Q: The target is a bacterial nucleotidyltransferase: MKLDLSSFERALAALDRGLVRAAGAPGDEELRDACIQRFEFTFELAWKMLKRRLESDLPNPQEVDTMSYRGLIRTGAEQGLIDNVSAWFVYRDKRNLTSHTYDAAKAQEVFGVLADFARDARTLLQRLTQRGASDA

The starting binder is a nanobody: EVQLAESGGGLVEPGGSLRLSCAASGRLSDYPILGWGRQAPGKQRELVATILGETYTDYVDSVKGRFTISRDNAKNTVYLQMNSLKPEDTAVYYCNAVRISGRGRMSSSWGQGTQVTVSS

Computed backbone of the complex, before any changes:
């Protein structure tokens, strides 16, 4: 099955643009909140694309289908797609905080990991792209 | 707190090239967002080039295709390659580094600047 990464690519590009703009306007709460929304979207696409890649690559896709998030991330690391497992657990925790970002302190807390997330998500996208090029 | 020192400015003819360098006193790898701003006489400083992480770059339209930002974390240096220079590029150019803490606080550092003059 060919993996379509185009939505993940577009979401990550939008997050990158948002982070650069937020750095040029410190304290702009609207830019911060836009980055958080783009993070939500990008995070969901990232782990879903990882899951679909693992389903395609591994001998028992039904076992992948039933994995917890933590199981998916650990399996992704075993397959060379994820470098920093603990960081991806932090990203899930911050994703879970996004429903509370009407609170400025929670919004700042989520915003604080987004540069690291963008870096790690781009690494994942690049590796998923390389694996897709090998699909023959 | 990082200290930033720019170099490589000077006088150049229209169409010419310059490469600006920015040496940092701290680890640039702690600063995911690096940039170059410029301030022309009588105008406000504007960011013209930004790099996020190692690969994502963004430029204002007036320099797109002519300027290239890059970083070398091993040398603790950020660069701005400026090609096809125009008189309107005349400004003091400032290096910028932005760190975002785990609590979401942004810390922005600027250098002292280097003069670029594009004139016949």
């Amino acid at each position: 099955m060919k993996l379509d990464l185009s939505s993940f690519e577009r979401a990550l590009a939008a997050l990158d643009r948002g982070l650069v703009r937020a750095a040029g306007a410190p304290g702009d709460e609207e830019l911060r909140d836009a980055c958080i929304q783009r993070f939500e979207f990008t995070f969901e696409l990232a782990w879903k694309m990882l899951k679909r890649r693992l389903e395609s690559d591994l001998p028992n896709p039904q076992e992948v289908d039933t994995m917890s998030y933590r199981g998916l991330i650990r399996t992704g690391a075993e397959q060379g797609l994820i470098d920093n497992v603990s960081a991806w657990f932090v990203y899930r925790d911050k994703r879970n905080l996004t429903s509370h970002t009407y609170d400025a302190a929670k919004a700042q807390e989520v915003f604080g990991v987004l540069a690291d997330f963008a870096r790690d998500a781009r690494t994942l996208l690049q590796r998923l792209t390389q694996r897709g090029a090998s699909d023959a | 707190e990082v200290q930033l020192a720019e170099s490589g400015g000077g006088l150049v003819e229209p169409g010419g090239s310059l490469r600006l360098s920015c040496a940092a006193s701290g680890r640039l790898s702690d600063y995911p967002i690096l940039g170059w701003g410029r301030q022309a006489p009588g105008k406000q400083r504007e960011l013209v080039a930004t790099i996020l992480g190692e690969t994502y770059t963004d430029y204002v339209d007036s320099v797109k295709g002519r300027f290239t930002i890059s970083r070398d974390n091993a040398k603790n240096t950020v660069y701005l390659q400026m090609n096809s220079l125009k008189p309107e590029d005349t400004a003091v150019y400032y290096c910028n580094a932005v760190r975002i803490s785990g609590r979401g606080r942004m810390s922005s550092s600027w250098g002292q600047g280097t003069q670029v003059t594009v004139s016949s």

With each chain numbered sequentially, how does the nanobody sit?

A: It lies against a mostly helical patch. From CDR1, Pro32 meets target Ala115 and Ile33 meets target Ala23. From CDR2, Thr50, Leu52 and Tyr56 cover target Asp16, Arg17, Leu19 and Val20. From CDR3, Val98, Ile100 and Met106 cover target Ala22, Ala23, Pro26 and Phe111. All structures and outcomes here are computed, not measured.

Q: What happens on changing the binder's arginine 103 to asparagine and methionine 106 to tyrosine?

A: Arg103 grazes target Gln108 and Glu109, while Met106 nestles among target Ala22, Ala23, Pro26 and Phe111. The pair is predicted to be very damaging. No reliable pose emerges; perhaps a rigid ring cannot fit where flexible methionine does.

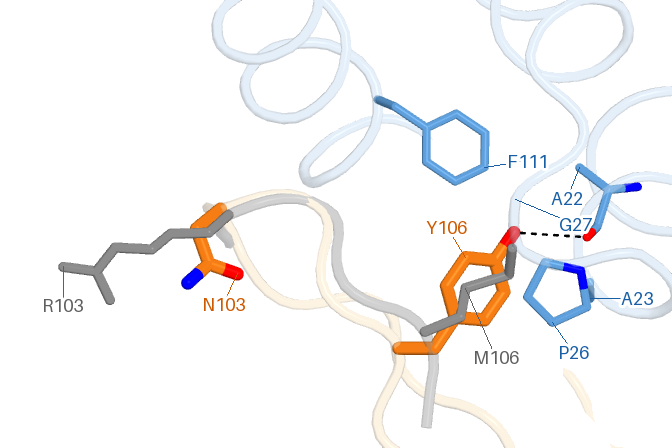
Arginine 103 to asparagine and methionine 106 to tyrosine, with old side chains gray, new ones orange, and target residues including Pro26 and Phe111 blue. These views use one predicted model apiece and draw its polar contacts as dashes; the text follows the consensus of the predictions, so the two can differ.

Q: Tyrosine 56 to tryptophan, with serine 101 to aspartate?

A: Tyr56 rests on target Asp16, Arg17 and Val20; Ser101 brushes target Gly112. This candidate is far inferior by the score. Its placement is uncertain, and either added bulk or added charge could be responsible.

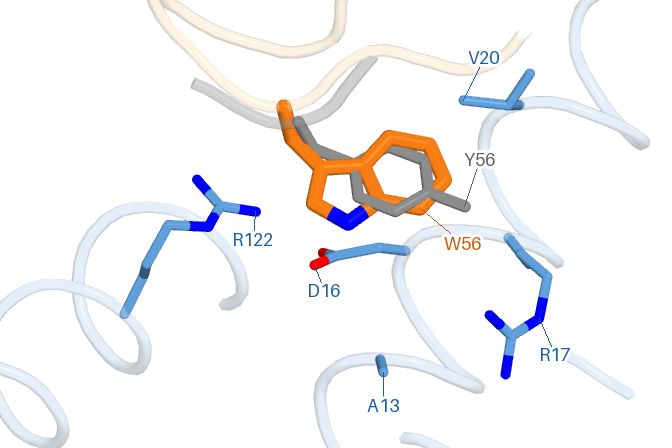
Tyrosine 56 to tryptophan, beside target Asp16, Arg17 and Val20.

Q: Arginine 103 to serine, with glycine 104 to isoleucine?

A: Both lightly touch target Gln108, and Gly104 also skims target Phe111 and Gly112. The result is a much poorer predicted binder. It has no dependable pose, possibly because the loop needs glycine's flexibility.

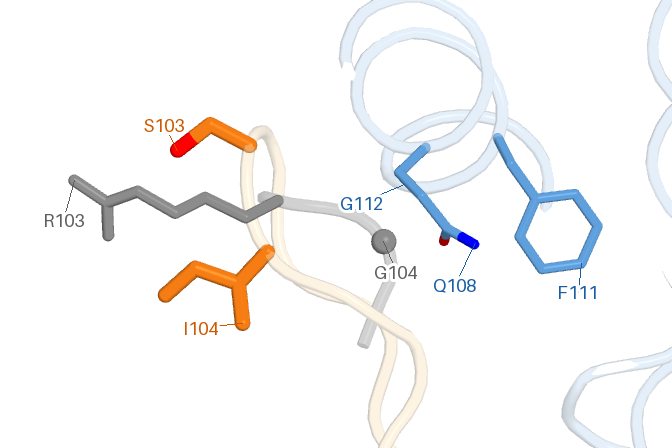
Arginine 103 to serine and glycine 104 to isoleucine, near target Gln108 and Phe111.

Q: Glycine 104 to tyrosine alone?

A: Gly104 just reaches target Gln108, Phe111 and Gly112. Replacing it is predicted to be very harmful. No convincing pose remains, suggesting that glycine's small size or backbone freedom matters.

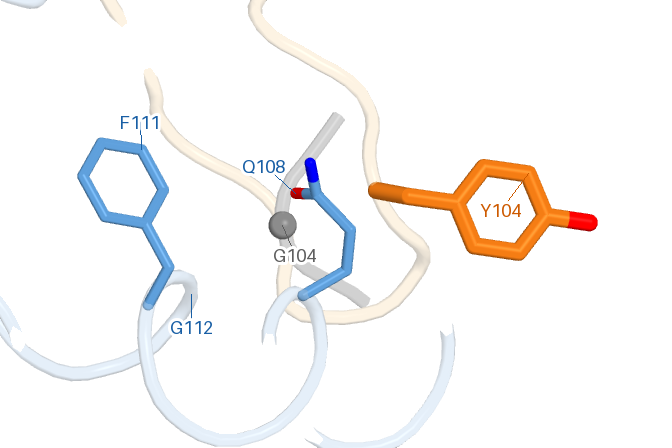
Glycine 104 to tyrosine, near target Gln108, Phe111 and Gly112.

Q: Isoleucine 33 to valine?

A: Ile33 sits against target Ala23. The modelled interaction gets stronger, making this the best design so far. Val33 keeps that contact with one carbon fewer, and may fit more comfortably against the helix.

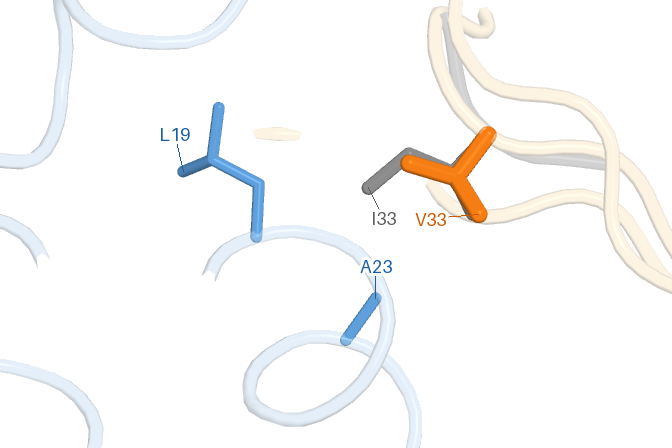
Isoleucine 33 to valine, beside target Leu19 and Ala23.

Q: From there, valine 33 to leucine and isoleucine 100 to leucine?

A: Val33 meets target Ala23, and Ile100 meets target Phe111. The candidate is far inferior by the score and cannot be placed reliably. Both changes remove branching next to the backbone, so shape may matter beyond hydrophobicity.

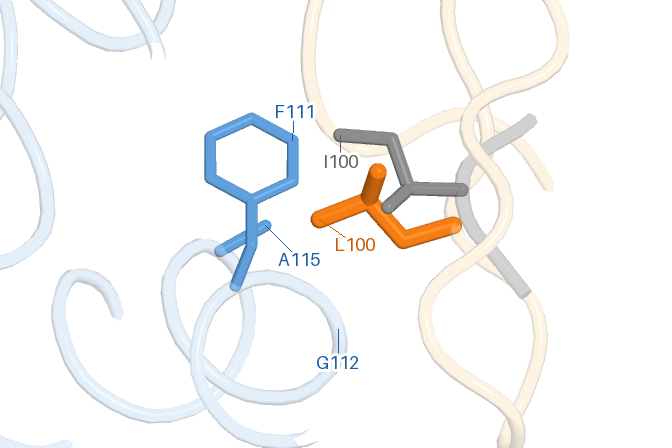
Isoleucine 100 to leucine, beside target Phe111, Gly112 and Ala115.

Q: Leucine 52 to isoleucine, with tyrosine 56 to phenylalanine?

A: Both lie on target Asp16 and Val20, with Leu52 also reaching target Leu19 and Tyr56 target Arg17. Together the changes are predicted to be very harmful. The pose becomes uncertain; the shifted branch or the lost hydroxyl could be the cause.

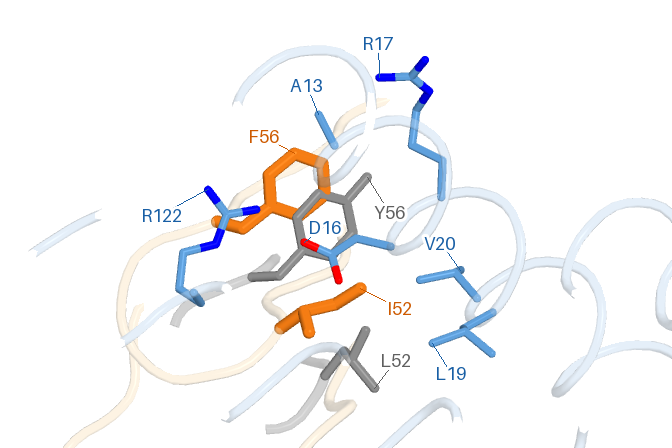
Leucine 52 to isoleucine and tyrosine 56 to phenylalanine, by target Asp16, Leu19 and Val20.

Q: Valine 33 to alanine, with serine 101 to aspartate?

A: Val33 covers target Ala23, and Ser101 grazes target Gly112. The modelled interaction gets much weaker, with no trustworthy pose. Alanine may leave a gap, though Asp101 now appears in two poor candidates.

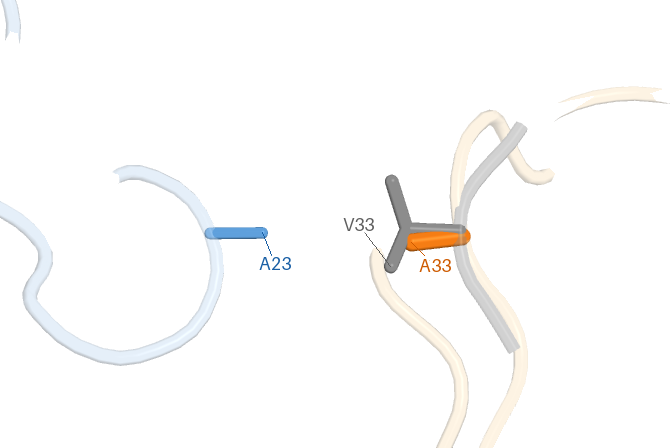
Valine 33 to alanine by target Ala23, with the variant laid onto the earlier pose.

Q: Tyrosine 56 to phenylalanine, with arginine 103 to aspartate?

A: Tyr56 covers target Asp16, Arg17 and Val20; Arg103 brushes target Gln108 and Glu109. This is a better predicted binder, and both changes carry forward. The contacts stay the same and do not explain the gain. The hydroxyl looks dispensable, which casts suspicion on Ile52 in the earlier pairing.

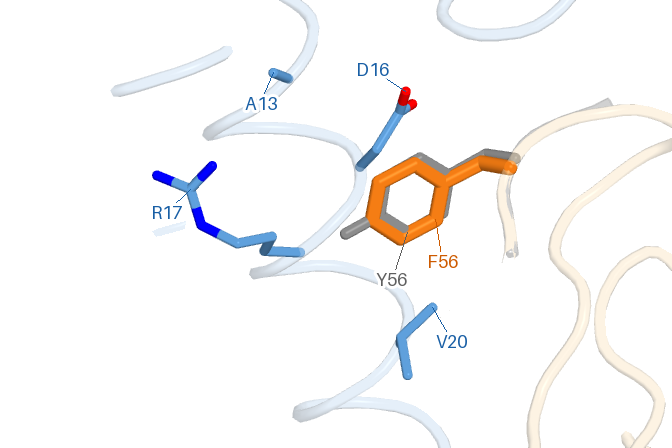
Tyrosine 56 to phenylalanine, beside target Asp16, Arg17 and Val20.

Q: Glycine 104 to isoleucine, now by itself?

A: Gly104 skims target Gln108, Phe111 and Gly112. The change is predicted to be very damaging. Ile104 does press against target Gln108, but a bulky residue probably strains or crowds the loop.

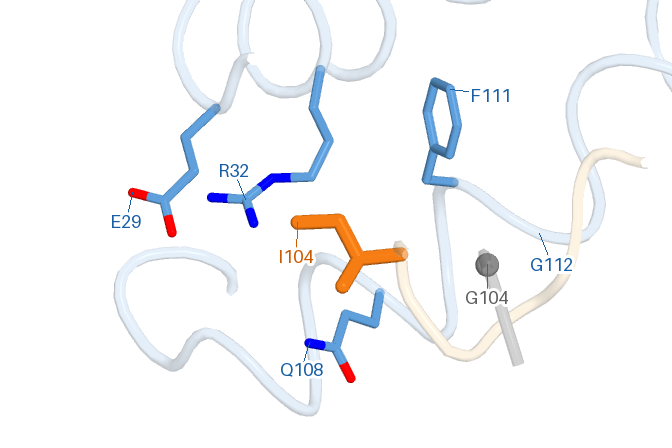
Glycine 104 to isoleucine, near target Gln108, Phe111 and Gly112.

Q: Phenylalanine 56 to methionine?

A: The ring spans target Asp16, Arg17 and Val20. Without it, the candidate is far inferior by the score and lacks a reliable pose. A flexible chain probably cannot replace that flat surface.

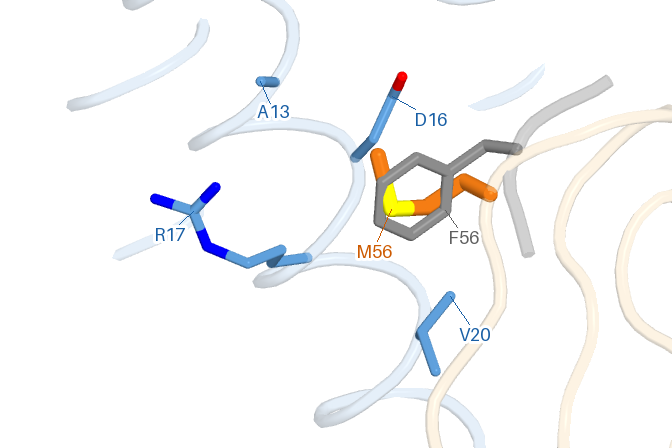
Phenylalanine 56 to methionine, beside target Asp16, Arg17 and Val20.

Q: Aspartate 58 to tryptophan, with serine 101 to threonine?

A: Asp58 only grazes target Val20, as Ser101 does target Gly112. The modelled interaction gets much weaker. Trp58 still hardly reaches Val20, Thr101 makes no consistent contact, and binder Met106 loses target Ala23, suggesting that the binder shifts.

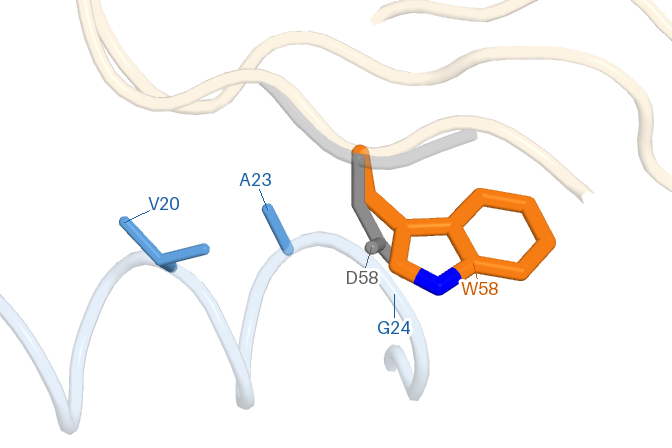
Aspartate 58 to tryptophan near target Val20 and Ala23, with the old binder laid onto the new pose.

Q: Threonine 50 to serine, with serine 101 to tyrosine?

A: Thr50 rests on target Val20, and Ser101 brushes target Gly112. The pair is predicted to be advantageous and joins the best design so far. Ser50 and Tyr101 make those same contacts, leaving the source of the gain unclear.

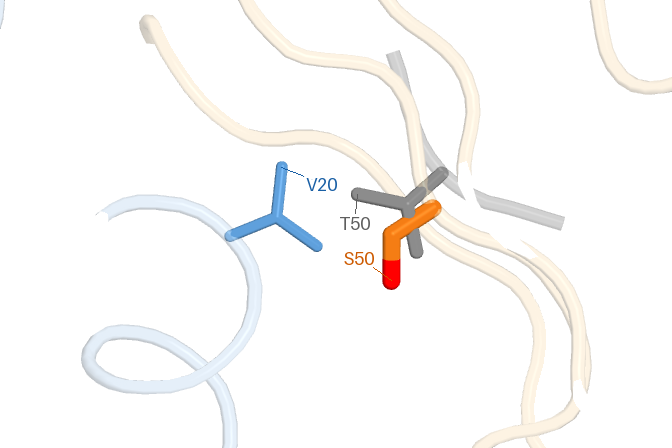
Threonine 50 to serine, beside target Val20.

Q: Aspartate 58 to tyrosine?

A: Asp58 has only glancing contact with target Val20. This candidate is a poorer predicted binder. Tyr58 settles onto Val20, but binder Met106 again loses target Ala23, so the new contact may displace a more useful one.

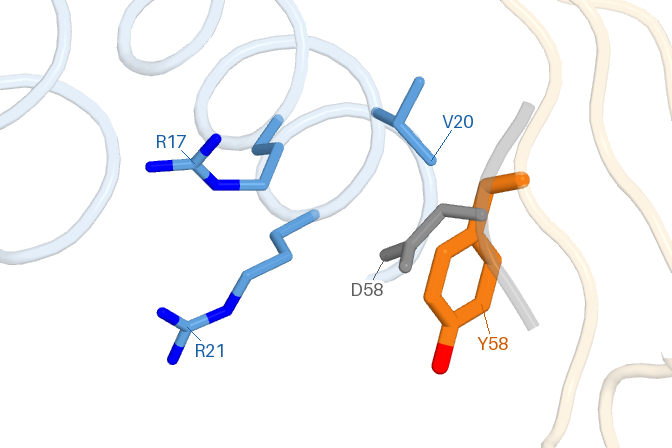
Aspartate 58 to tyrosine, near target Arg17, Val20 and Arg21.

Q: Serine 50 to arginine?

A: Ser50 lies against target Val20. The change is predicted to be very harmful, and no dependable pose remains. A long, charged side chain probably suits this close, nonpolar contact badly.

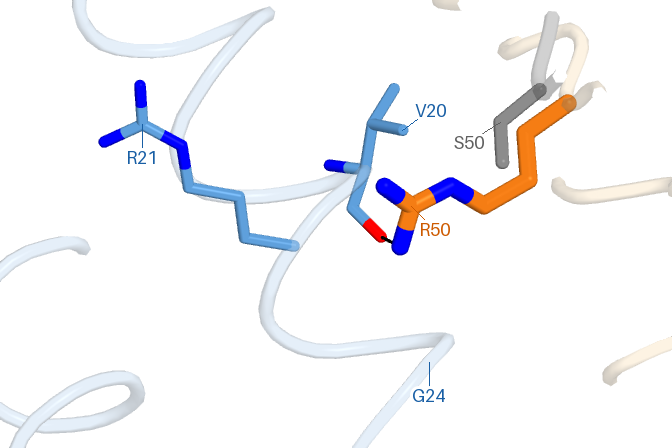
Serine 50 to arginine, near target Val20, Arg21 and Gly24.

Q: Glycine 102 to aspartate?

A: Gly102 skims target Glu109 and Gly112. The change is predicted to be harmless, but brings no gain and is not kept. Asp102 touches both just as lightly, so there seems to be room here.

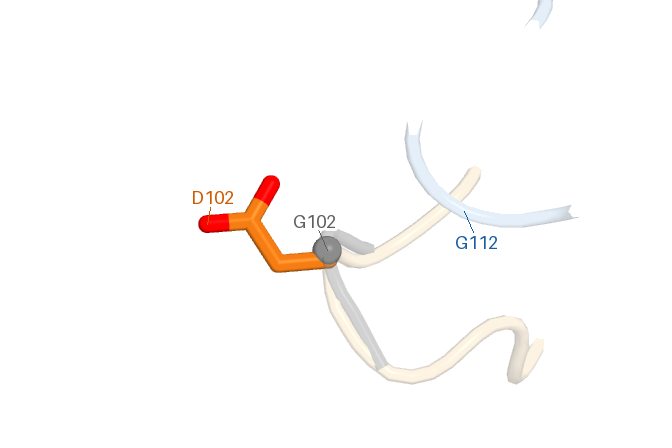
Glycine 102 to aspartate, near target Gly112.

Q: Methionine 106 to leucine?

A: Met106 contacts target Ala22, Ala23, Pro26 and Phe111. Leucine is predicted to be tolerated, scoring about the same, so methionine stays. Leu106 keeps only Pro26 and Phe111, which may suffice. Losing target Ala23 is therefore unlikely to be the whole explanation for the changes at binder position 58.

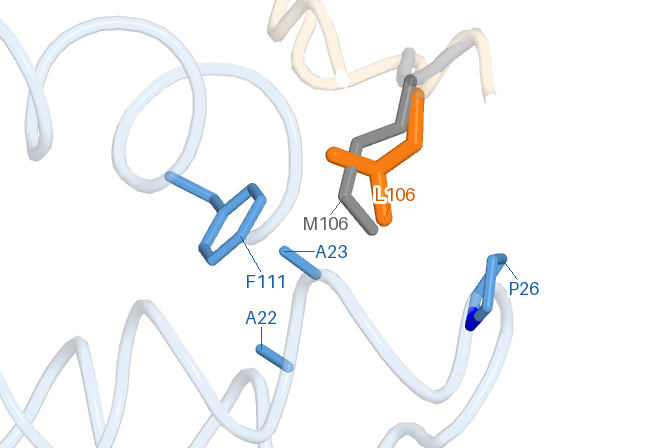
Methionine 106 to leucine, among target Ala22, Ala23, Pro26 and Phe111.

Q: Valine 98 to tryptophan?

A: Val98 sits on target Ala23. The modelled interaction gets much weaker. Trp98 adds target Phe111 and binder Ile100 gains target Gly112, but binder Met106 loses target Ala22 and Ala23. The large ring probably disturbs its neighbours' fit.

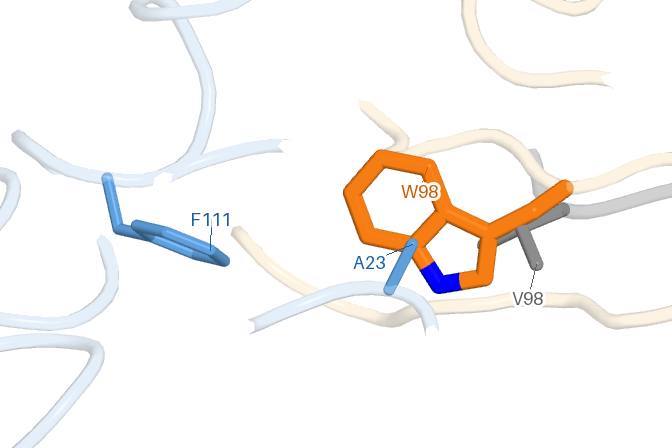
Valine 98 to tryptophan, beside target Ala23 and Phe111.

Q: Which design comes out best overall?

A: It carries Val33, Ser50, Phe56, Tyr101 and Asp103: EVQLAESGGGLVEPGGSLRLSCAASGRLSDYPVLGWGRQAPGKQRELVASILGETFTDYVDSVKGRFTISRDNAKNTVYLQMNSLKPEDTAVYYCNAVRIYGDGRMSSSWGQGTQVTVSS

It is a far better predicted binder than the start, confidently placed on the same patch.

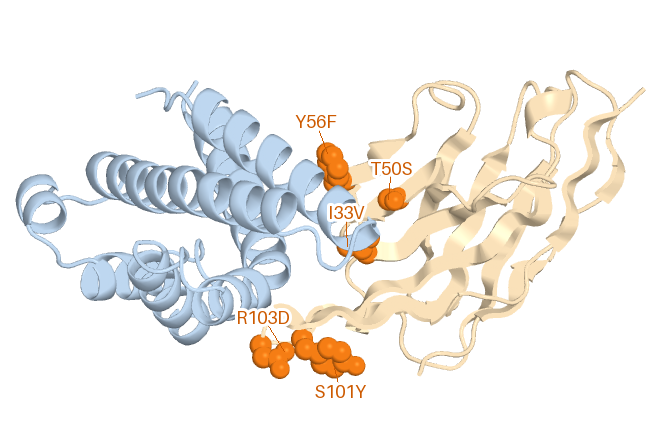
The final complex, with the target pale blue, the binder pale orange and side chains that differ from the start as orange spheres.

Q: What does this target want from a binder?

A: The predictions favor closely fitted, mostly nonpolar packing. Around target Asp16 to Val20, they favor the binder's small Ser50, aliphatic Leu52 and flat Phe56. Target Ala23 suits compact valines at binder positions 33 and 98. Binder Pro32 covers target Ala115, Ile100 meets target Phe111, and methionine or leucine at 106 bridges target Pro26 and Phe111.

Binder positions 101 to 103 accept some variety, though the gains with Tyr101 and Asp103, like those with Ser50 and Phe56, come only in paired changes. The predictions favor keeping Gly104 and avoiding arginine at 50, methionine at 56 and large rings at 58 or 98, even where a ring adds contact.